Shaping a minibinder against a bacterial four-helix bundle

A methionine sits on the helical face of this target, a bacterial four-helix bundle protein, offering a flexible, greasy side chain in a neighborhood of lysines. Our 87-residue minibinder lays its second helix across that face. The structures, and every call on whether binding rises, falls or holds, come from computation rather than measurement.

Target: MTIKSYKDLVVWQKGMDLVEMVYQVTKSFPKEELYGLTNQIRRAVVSIPSNIAEGHARHSTAEYRNFLSIARGSLAEVETQLLIAERLKYIEQQQLTEILSVQTEVNKMVNALINKLAPTPPYLSVPRP

Starting binder: SSRRERLERRIAELERRLEELFAELEELKKALAEVEAAEAAASSGSSRGRRLSARRRRIRRRIYYLQMVYDEYYVAKLIAERALERL

Predicted starting complex, target first:
């Protein structure tokens, strides 16, 4: 049995993929954006796998869910910033579609985990095989 | 005792499910690579190319679904393991 960590989570792995995609595409952004949109989107996208990892490291289910909620906020921020970049013609529609496909997958996976970590009311607890 | 045994059985079942999911995901990733290679070799706009494209999309959707289930089982196992540690 290998040492278990957040690195075993597919959502974290896809979050890391998203970071790589954003860093690659932002290399072509105008230099004047270096401390503007480029900096902002890179910070937001790095926060996604970072918060997934931090939530996994917490003992409390409530804390885990809270860090996943922060990651979800950063996913929305990255989506908005990618849409801005496309409207400004910094990226093409095909590049946008490819990155947003991964962003959407990560977002749905984060939502599924948030729902899984939500408290279950005692009267609705049902044993599963 | 009884609660410990239930948690231990739950953890073992989740481990088996994770192993099964991992194996299925590896087979699907292999199948995806084969379809993608065949699609790249097919003539643009051909009937075969369209069929391969549809198969690629179906395999990707299946992989995505199983990856979600994998993470949910992984987290469920983590929760059960932490509950067992507190006993």
């Amino acid at each position: 049995m290998t040492i278990k960590s957040y690195k075993d989570l597919v959502v974290w792995q896809k979050g890391m993929d998203l970071v790589e995609m954003v860093y690659q595409v932002t290399k072509s952004f105008p230099k004047e954006e270096l401390y503007g949109l480029t900096n902002q989107i890179r910070r937001a996208v790095v926060s996604i796998p970072s918060n997934i990892a931090e939530g996994h490291a917490r003992h409390s289910t409530a804390e885990y869910r809270n860090f996943l909620s922060i990651a979800r906020g950063s996913l929305a921020e990255v989506e908005t910033q990618l849409l801005i970049a496309e409207r400004l013609k910094y990226i093409e529609q095909q590049q946008l579609t490819e990155i947003l496909s991964v962003q959407t997958e990560v977002n749905k996976m984060v939502n599924a985990l948030i729902n899984k970590l939500a408290p279950t009311p005692p009267y609705l607890s049902v044993p599963r095989p | 005792s009884s609660r410990r045994e239930r948690l231990e059985r739950r953890i073992a079942e989740l481990e088996r499910r994770l192993e099964e999911l991992f194996a299925e995901l590896e087979e699907l990733k292999k199948a995806l690579a084969e379809v993608e290679a065949a699609e790249a070799a097919a003539s643009s706009g051909s009937s075969r190319g369209r069929r391969l494209s549809a198969r690629r999309r179906r395999i990707r959707r299946r992989i995505y679904y199983l990856q979600m289930v994998y993470d949910e089982y992984y987290v469920a196992k983590l929760i059960a393991e932490r509950a067992l540690e507190r006993l």

The methionine is target M109. Each round mutates the parent sequence, meaning the best design so far, and is compared with it. Mutations are always in the binder, on its second helix unless noted, and the residues they contact are the target's.

1. Q: Binder E72 grazes A112, L113 and K116, E81 grazes K4, and R82 rests on H59 while hydrogen-bonding to the H56 and R58 backbone. Is the interaction likely to be reinforced by E72L+E81S+R82T? A: No, it is likely left as is. L72 packs on A112 and K116, S81 has no lasting contact, and T82 only brushes H59. Either the arginine's bonds matter little or the new packing offsets their loss.

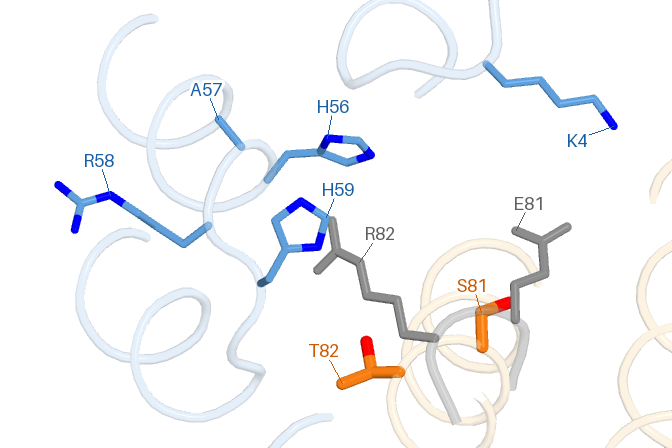
R82T and E81S near target K4, H56, R58 and H59, with old side chains gray, new ones orange and target residues blue. Each close-up shows one of several predicted models, with close polar atoms joined by dashes; the text counts only contacts that most of the models share.

2. Q: Binder Q67 lies on V10 and hydrogen-bonds to K14. Y74 covers D8 and L9, bonding to D8 and the S5 backbone, while E81 skims K4. Does Q67M+Y74E+E81D retain less predicted affinity than the parent sequence? A: Yes, far less. No reliable bound structure emerges, so there are no new contacts to inspect. A glutamate beside target D8 could be repelled, though any of these mutations may contribute.

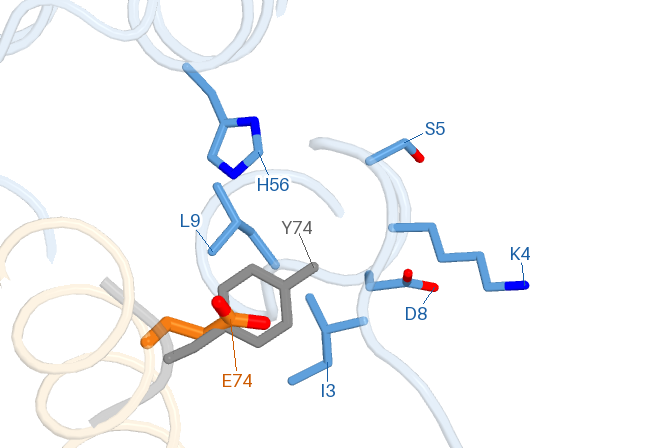
Y74E with target S5, D8, L9 and H56.

3. Q: Binder Y70 just reaches D8 and V10, and E72 just reaches A112, L113 and K116. Is Y70W+E72R a predicted gain, loss or neutral change? A: Neutral. W70 packs on V10 and hydrogen-bonds to the D8 backbone, while R72 remains as peripheral as the glutamate. The contacts do not explain why the tryptophan's closer fit brings no benefit.

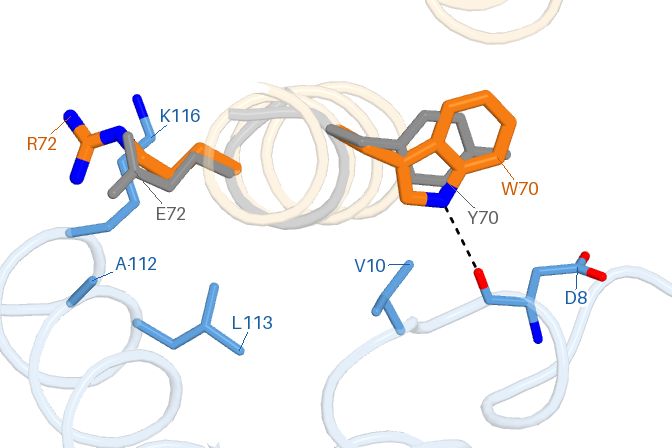
Y70W and E72R with target D8, V10, A112, L113 and K116.

4. Q: Binder M68 packs against M109, A76 hardly touches K116, and K77 sits near the like charge of K4. Does M68Y+A76L+K77Y weaken the modelled interaction? A: Yes, it weakens it. Y68 spreads over K108, M109 and A112, L76 meets K116, and Y77 brushes I3. New contacts also form at the target's N-terminus, but binder Y64 loses K108 and M109, and binder Y74 loses its bond to D8. Perhaps the rigid ring at 68 crowds out its neighbor.

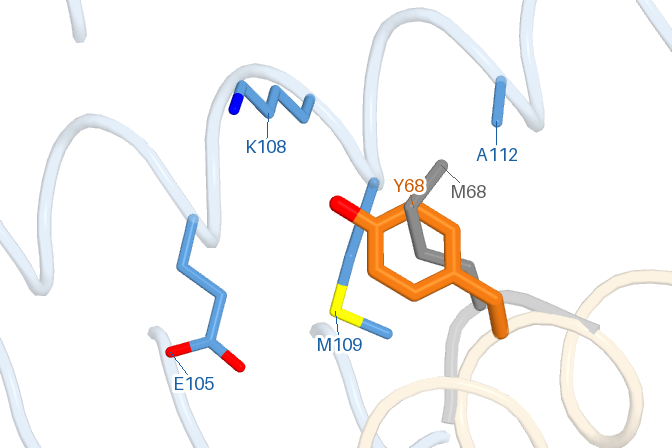
M68Y with target E105, K108, M109 and A112.

5. Q: Binder Q67 contacts V10 and K14, and R82 holds the backbone of H56 and R58. What is the computed verdict on Q67L+R82Q? A: Strongly unfavorable, with no trustworthy binding geometry. Position 82 tolerated threonine in round 1, so suspicion falls on 67. As in round 2, a sizable nonpolar side chain there may cover the charge of target K14 without compensating it, but neither round isolates this.

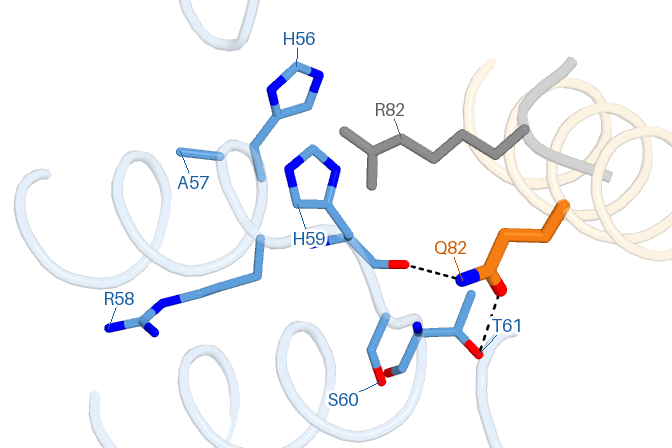
R82Q with target H56, R58, H59 and T61.

6. Q: Binder Y64 lies across E105, K108 and M109, and E72 makes only glancing contact around K116. Is Y64L+E72D predicted to be a stronger binder than the parent sequence, or a weaker one? A: A stronger binder, and both mutations carry forward. L64 keeps E105 and M109, while D72 packs against K116 and forms a salt bridge with it. Binder Y74 gains H56, and binder V75 trades L117 for K116. The compact leucine and the new charge pair may both help the helix settle.

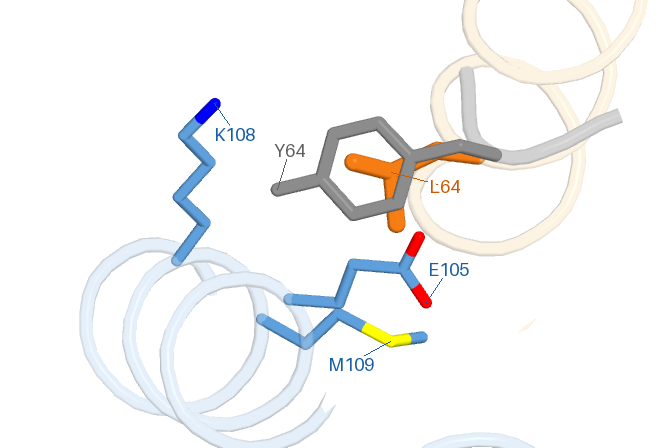
Y64L with target E105, K108 and M109.

7. Q: Binder D71 packs on L9 and V10 and hydrogen-bonds to the V10 and V11 backbone. I79 rests on T61, and E81 grazes K4. Is the interaction likely to be reinforced by D71F+I79E+E81R? A: No, it is likely badly undermined, and the binder finds no convincing placement. An aspartate can accept hydrogen bonds from exposed backbone amides, which phenylalanine cannot do. That is a plausible cause, although putting a charge at 79 could also hurt.

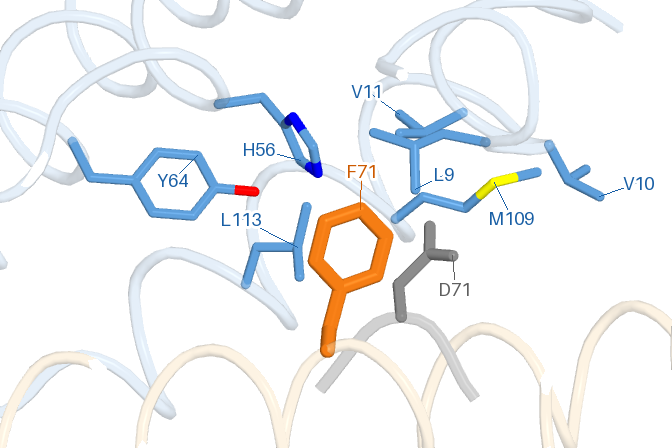
D71F with target L9, V10, V11, M109 and L113.

8. Q: Binder Q67 lies on V10 with a hydrogen bond to K14, and A76 scarcely reaches K116. Does Q67E+A76D retain less predicted affinity than the parent sequence? A: No, it holds more, and becomes the parent sequence. E67 stays on V10 and forms a salt bridge with K14, while D76 forms one with K116. Pairing acids with these lysines apparently outweighs E67's nearness to the acidic E105 and binder V75's lost contact with L113.

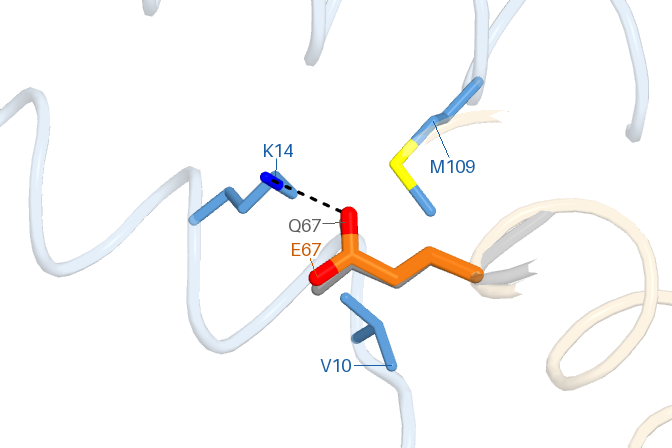
Q67E with target V10, K14 and M109.

9. Q: Binder L64 packs on E105 and M109, and K77 now brushes I3. Should L64M+K77R be labelled a computed gain, loss or neutral change? A: Neutral. M64 touches the same partners as leucine, suggesting that either aliphatic chain serves. R77 lies against K4 despite their like charges. Elsewhere, binder Y74 gains a hydrogen bond to H56 and binder R60 loses its salt bridge to E105.

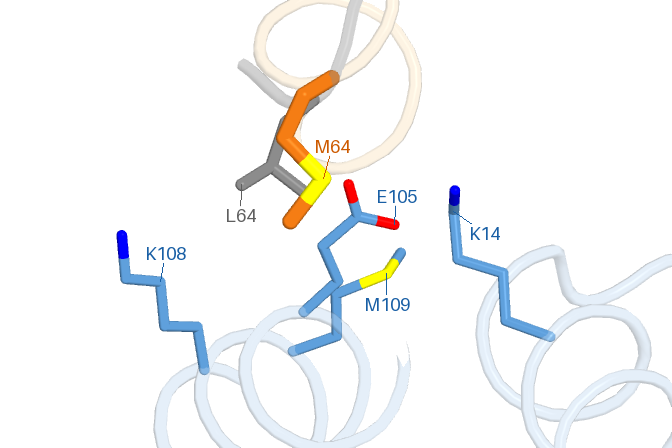
L64M with target K14, E105, K108 and M109.

10. Q: Binder R60 forms a salt bridge with E105, and I79 sits on T61. Does R60Q+I79Y weaken the predicted interaction? A: No, it is essentially unaffected. Q60 makes no persistent contact, Y79 reaches both T61 and target Y64, and binder L78 picks up H56. The bridge may be worth little, as exposed ones often are, or the added packing may repay it.

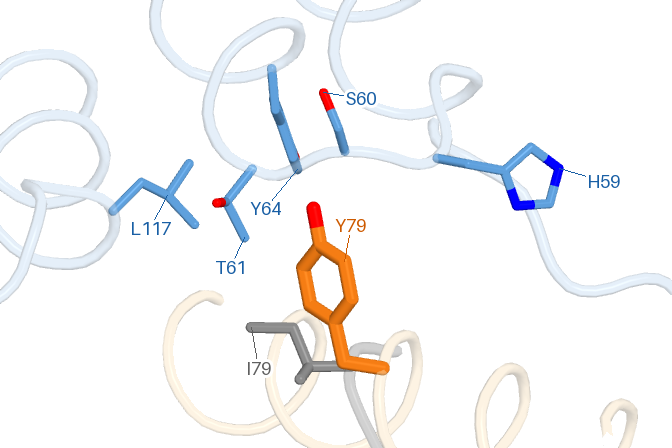
I79Y with target H59, T61, Y64 and L117.

11. Q: Binder D71 packs on L9 and V10 and grips the V10 and V11 backbone, while D76 pairs with K116. What is the computed verdict on D71G+D76A? A: Unfavorable, with much weaker binding predicted and no dependable docked structure. Earlier parent sequences docked with alanine at 76, so D71G is the likelier cause. Glycine removes the hydrogen-bonding side chain and also tends to destabilize a helix.

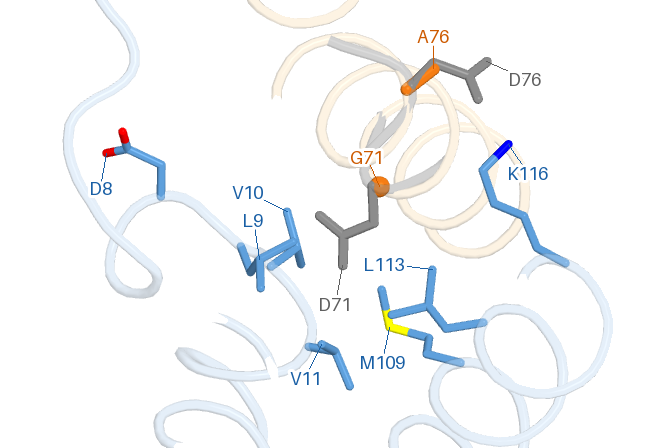
D71G and D76A, laid onto the parent sequence's pose, with target L9, V10, V11 and K116.

12. Q: Binder E67 lies on V10 and pairs with K14, and D72 pairs with K116. Is E67A+D72E expected to bind more strongly or more weakly than the parent sequence? A: Neither; it is predicted to bind equivalently. A67 still touches V10 and E72 still packs on K116, but both salt bridges disappear, and binder R60 comes near the like-charged K14. These bridges therefore seem dispensable here. Alanine also sheds the repulsion from E105 and may be too small to smother K14.

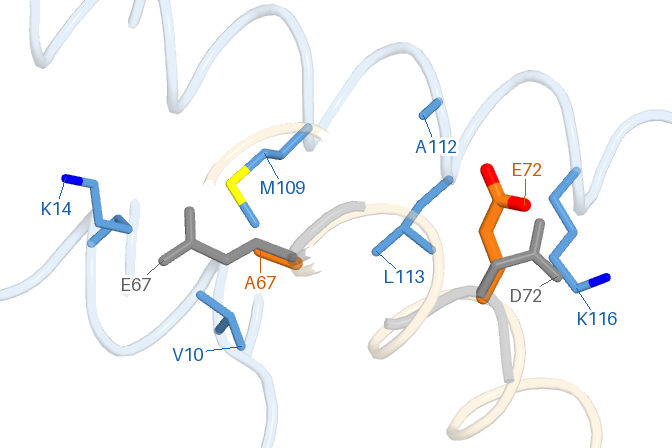
E67A and D72E with target V10, K14, A112 and K116.

13. Q: Binder L18, on the first helix, skims M1 and I3. Y74 packs on I3, D8 and L9 and bonds to the S5 backbone. Is the interaction likely to be reinforced by L18Q+Y74R? A: No, it likely stays as it is. Q18 merely brushes D8, while R74 lies along D8, L9 and H56 and bonds to the K4 backbone. Binder Y70 gains a hydrogen bond to D8, and binder L78 meets H56. Arginine's long stem can apparently stand in for the ring.

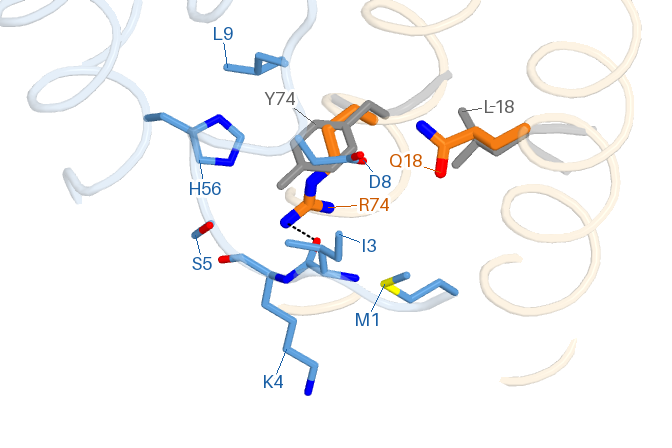
Y74R and L18Q with target M1, I3, K4, D8, L9 and H56.

14. Q: Binder R60 pairs with E105, Y74 spans I3, S5, D8 and L9, and R82 bonds to the H56 and R58 backbone. Does R60K+Y74L+R82D retain less predicted affinity than the parent sequence? A: No, it holds more, and all three mutations are kept. K60 has no stable partner, L74 packs on D8 and L9, D82 only grazes H59, and binder L78 gains H56. Polar contacts are lost, so the improvement is hard to explain. Leucine may fit more neatly, but its effect is not isolated.

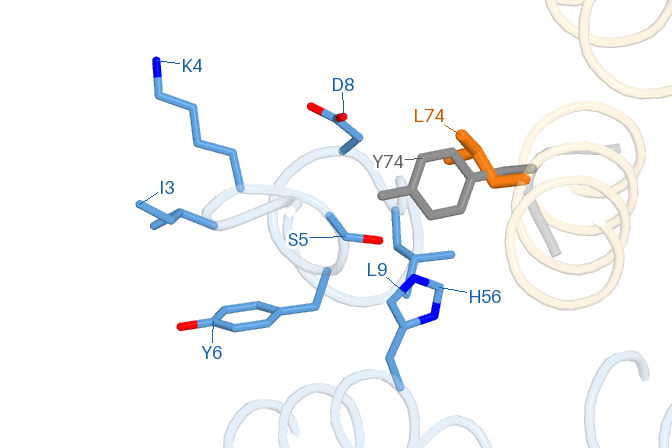
Y74L with target I3, S5, D8, L9 and H56.

15. Q: Binder M68 rests on M109, D71 holds the V10 and V11 backbone, and L78 packs on H56 and target Y64. Is M68I+D71E+L78M a predicted gain, loss or neutral change? A: A large loss. I68 keeps M109, and E71 packs on L9 and M109 but retains only the backbone bond to V10. M78 lets go of H56, binder L74 swaps D8 and L9 for I3, and binder V75 loses target Y64. Glutamate's extra carbon may shift the helix out of position, though the other mutations could share the blame.

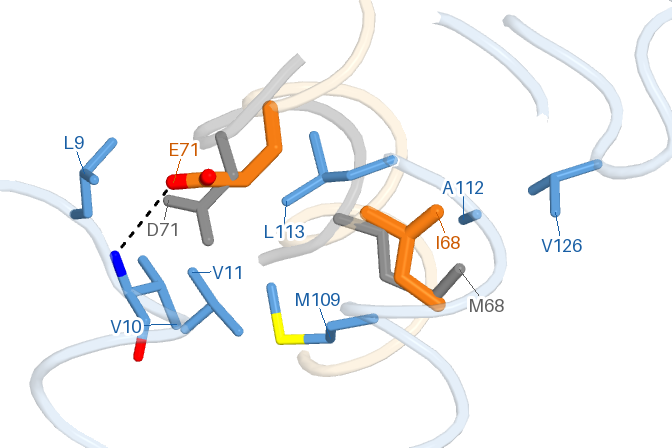
D71E and M68I with target L9, V10, V11 and M109.

16. Q: Binder V69 has no steady partner, D72 pairs with K116, and D82 brushes H59. Does V69I+D72I+D82R weaken the modelled interaction? A: No, it is essentially unchanged. I69 stays out of contact, I72 packs on K116 without a salt bridge, and R82 regains H59 and the H56 and R58 backbone. Binder V75 loses K116, and binder L78 loses target Y64. Gains and losses may cancel, or these positions may simply be permissive.

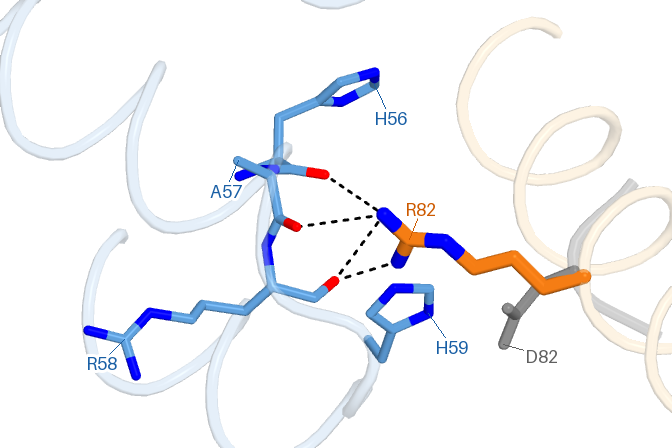
D82R with target H56, A57, R58 and H59.

The best design is the parent sequence from round 14, carrying R60K+Y64L+Q67E+E72D+Y74L+A76D+R82D. It is predicted to bind far better than the start, with a confidently modelled interface.

Final binder: SSRRERLERRIAELERRLEELFAELEELKKALAEVEAAEAAASSGSSRGRRLSARRRRIKRRILYLEMVYDDYLVDKLIAEDALERL

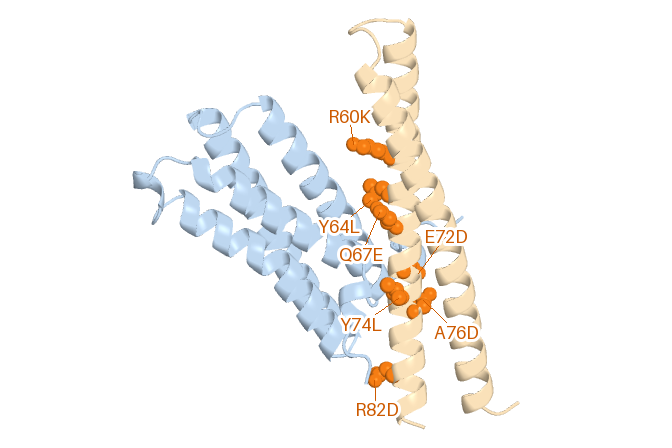
The whole final complex, with the target pale blue, the binder pale orange and side chains that differ from the start as orange spheres.

What does this target want? The predictions most consistently favor an aspartate at binder position 71, bonded to the backbone of target V10 and V11. Every variant replacing it fares far worse, although each carries other mutations too. Around it they favor moderate nonpolar side chains: leucine or methionine at 64 and methionine at 68 against target M109, leucine at 74 on target D8 and L9, and V75, L78 and I79 along the patch formed by target H56, T61 and Y64.

They also favor acids at binder 67, 72 and 76, facing target K14 and K116, though the salt bridges from 67 and 72 can be given up without evident cost. Binder positions 60 and 82 appear flexible. The choices to avoid, each seen only in combination, are leucine or methionine at 67, tyrosine at 68, and glutamate at 74 or 79. Extra contacts alone do not reliably improve predicted binding.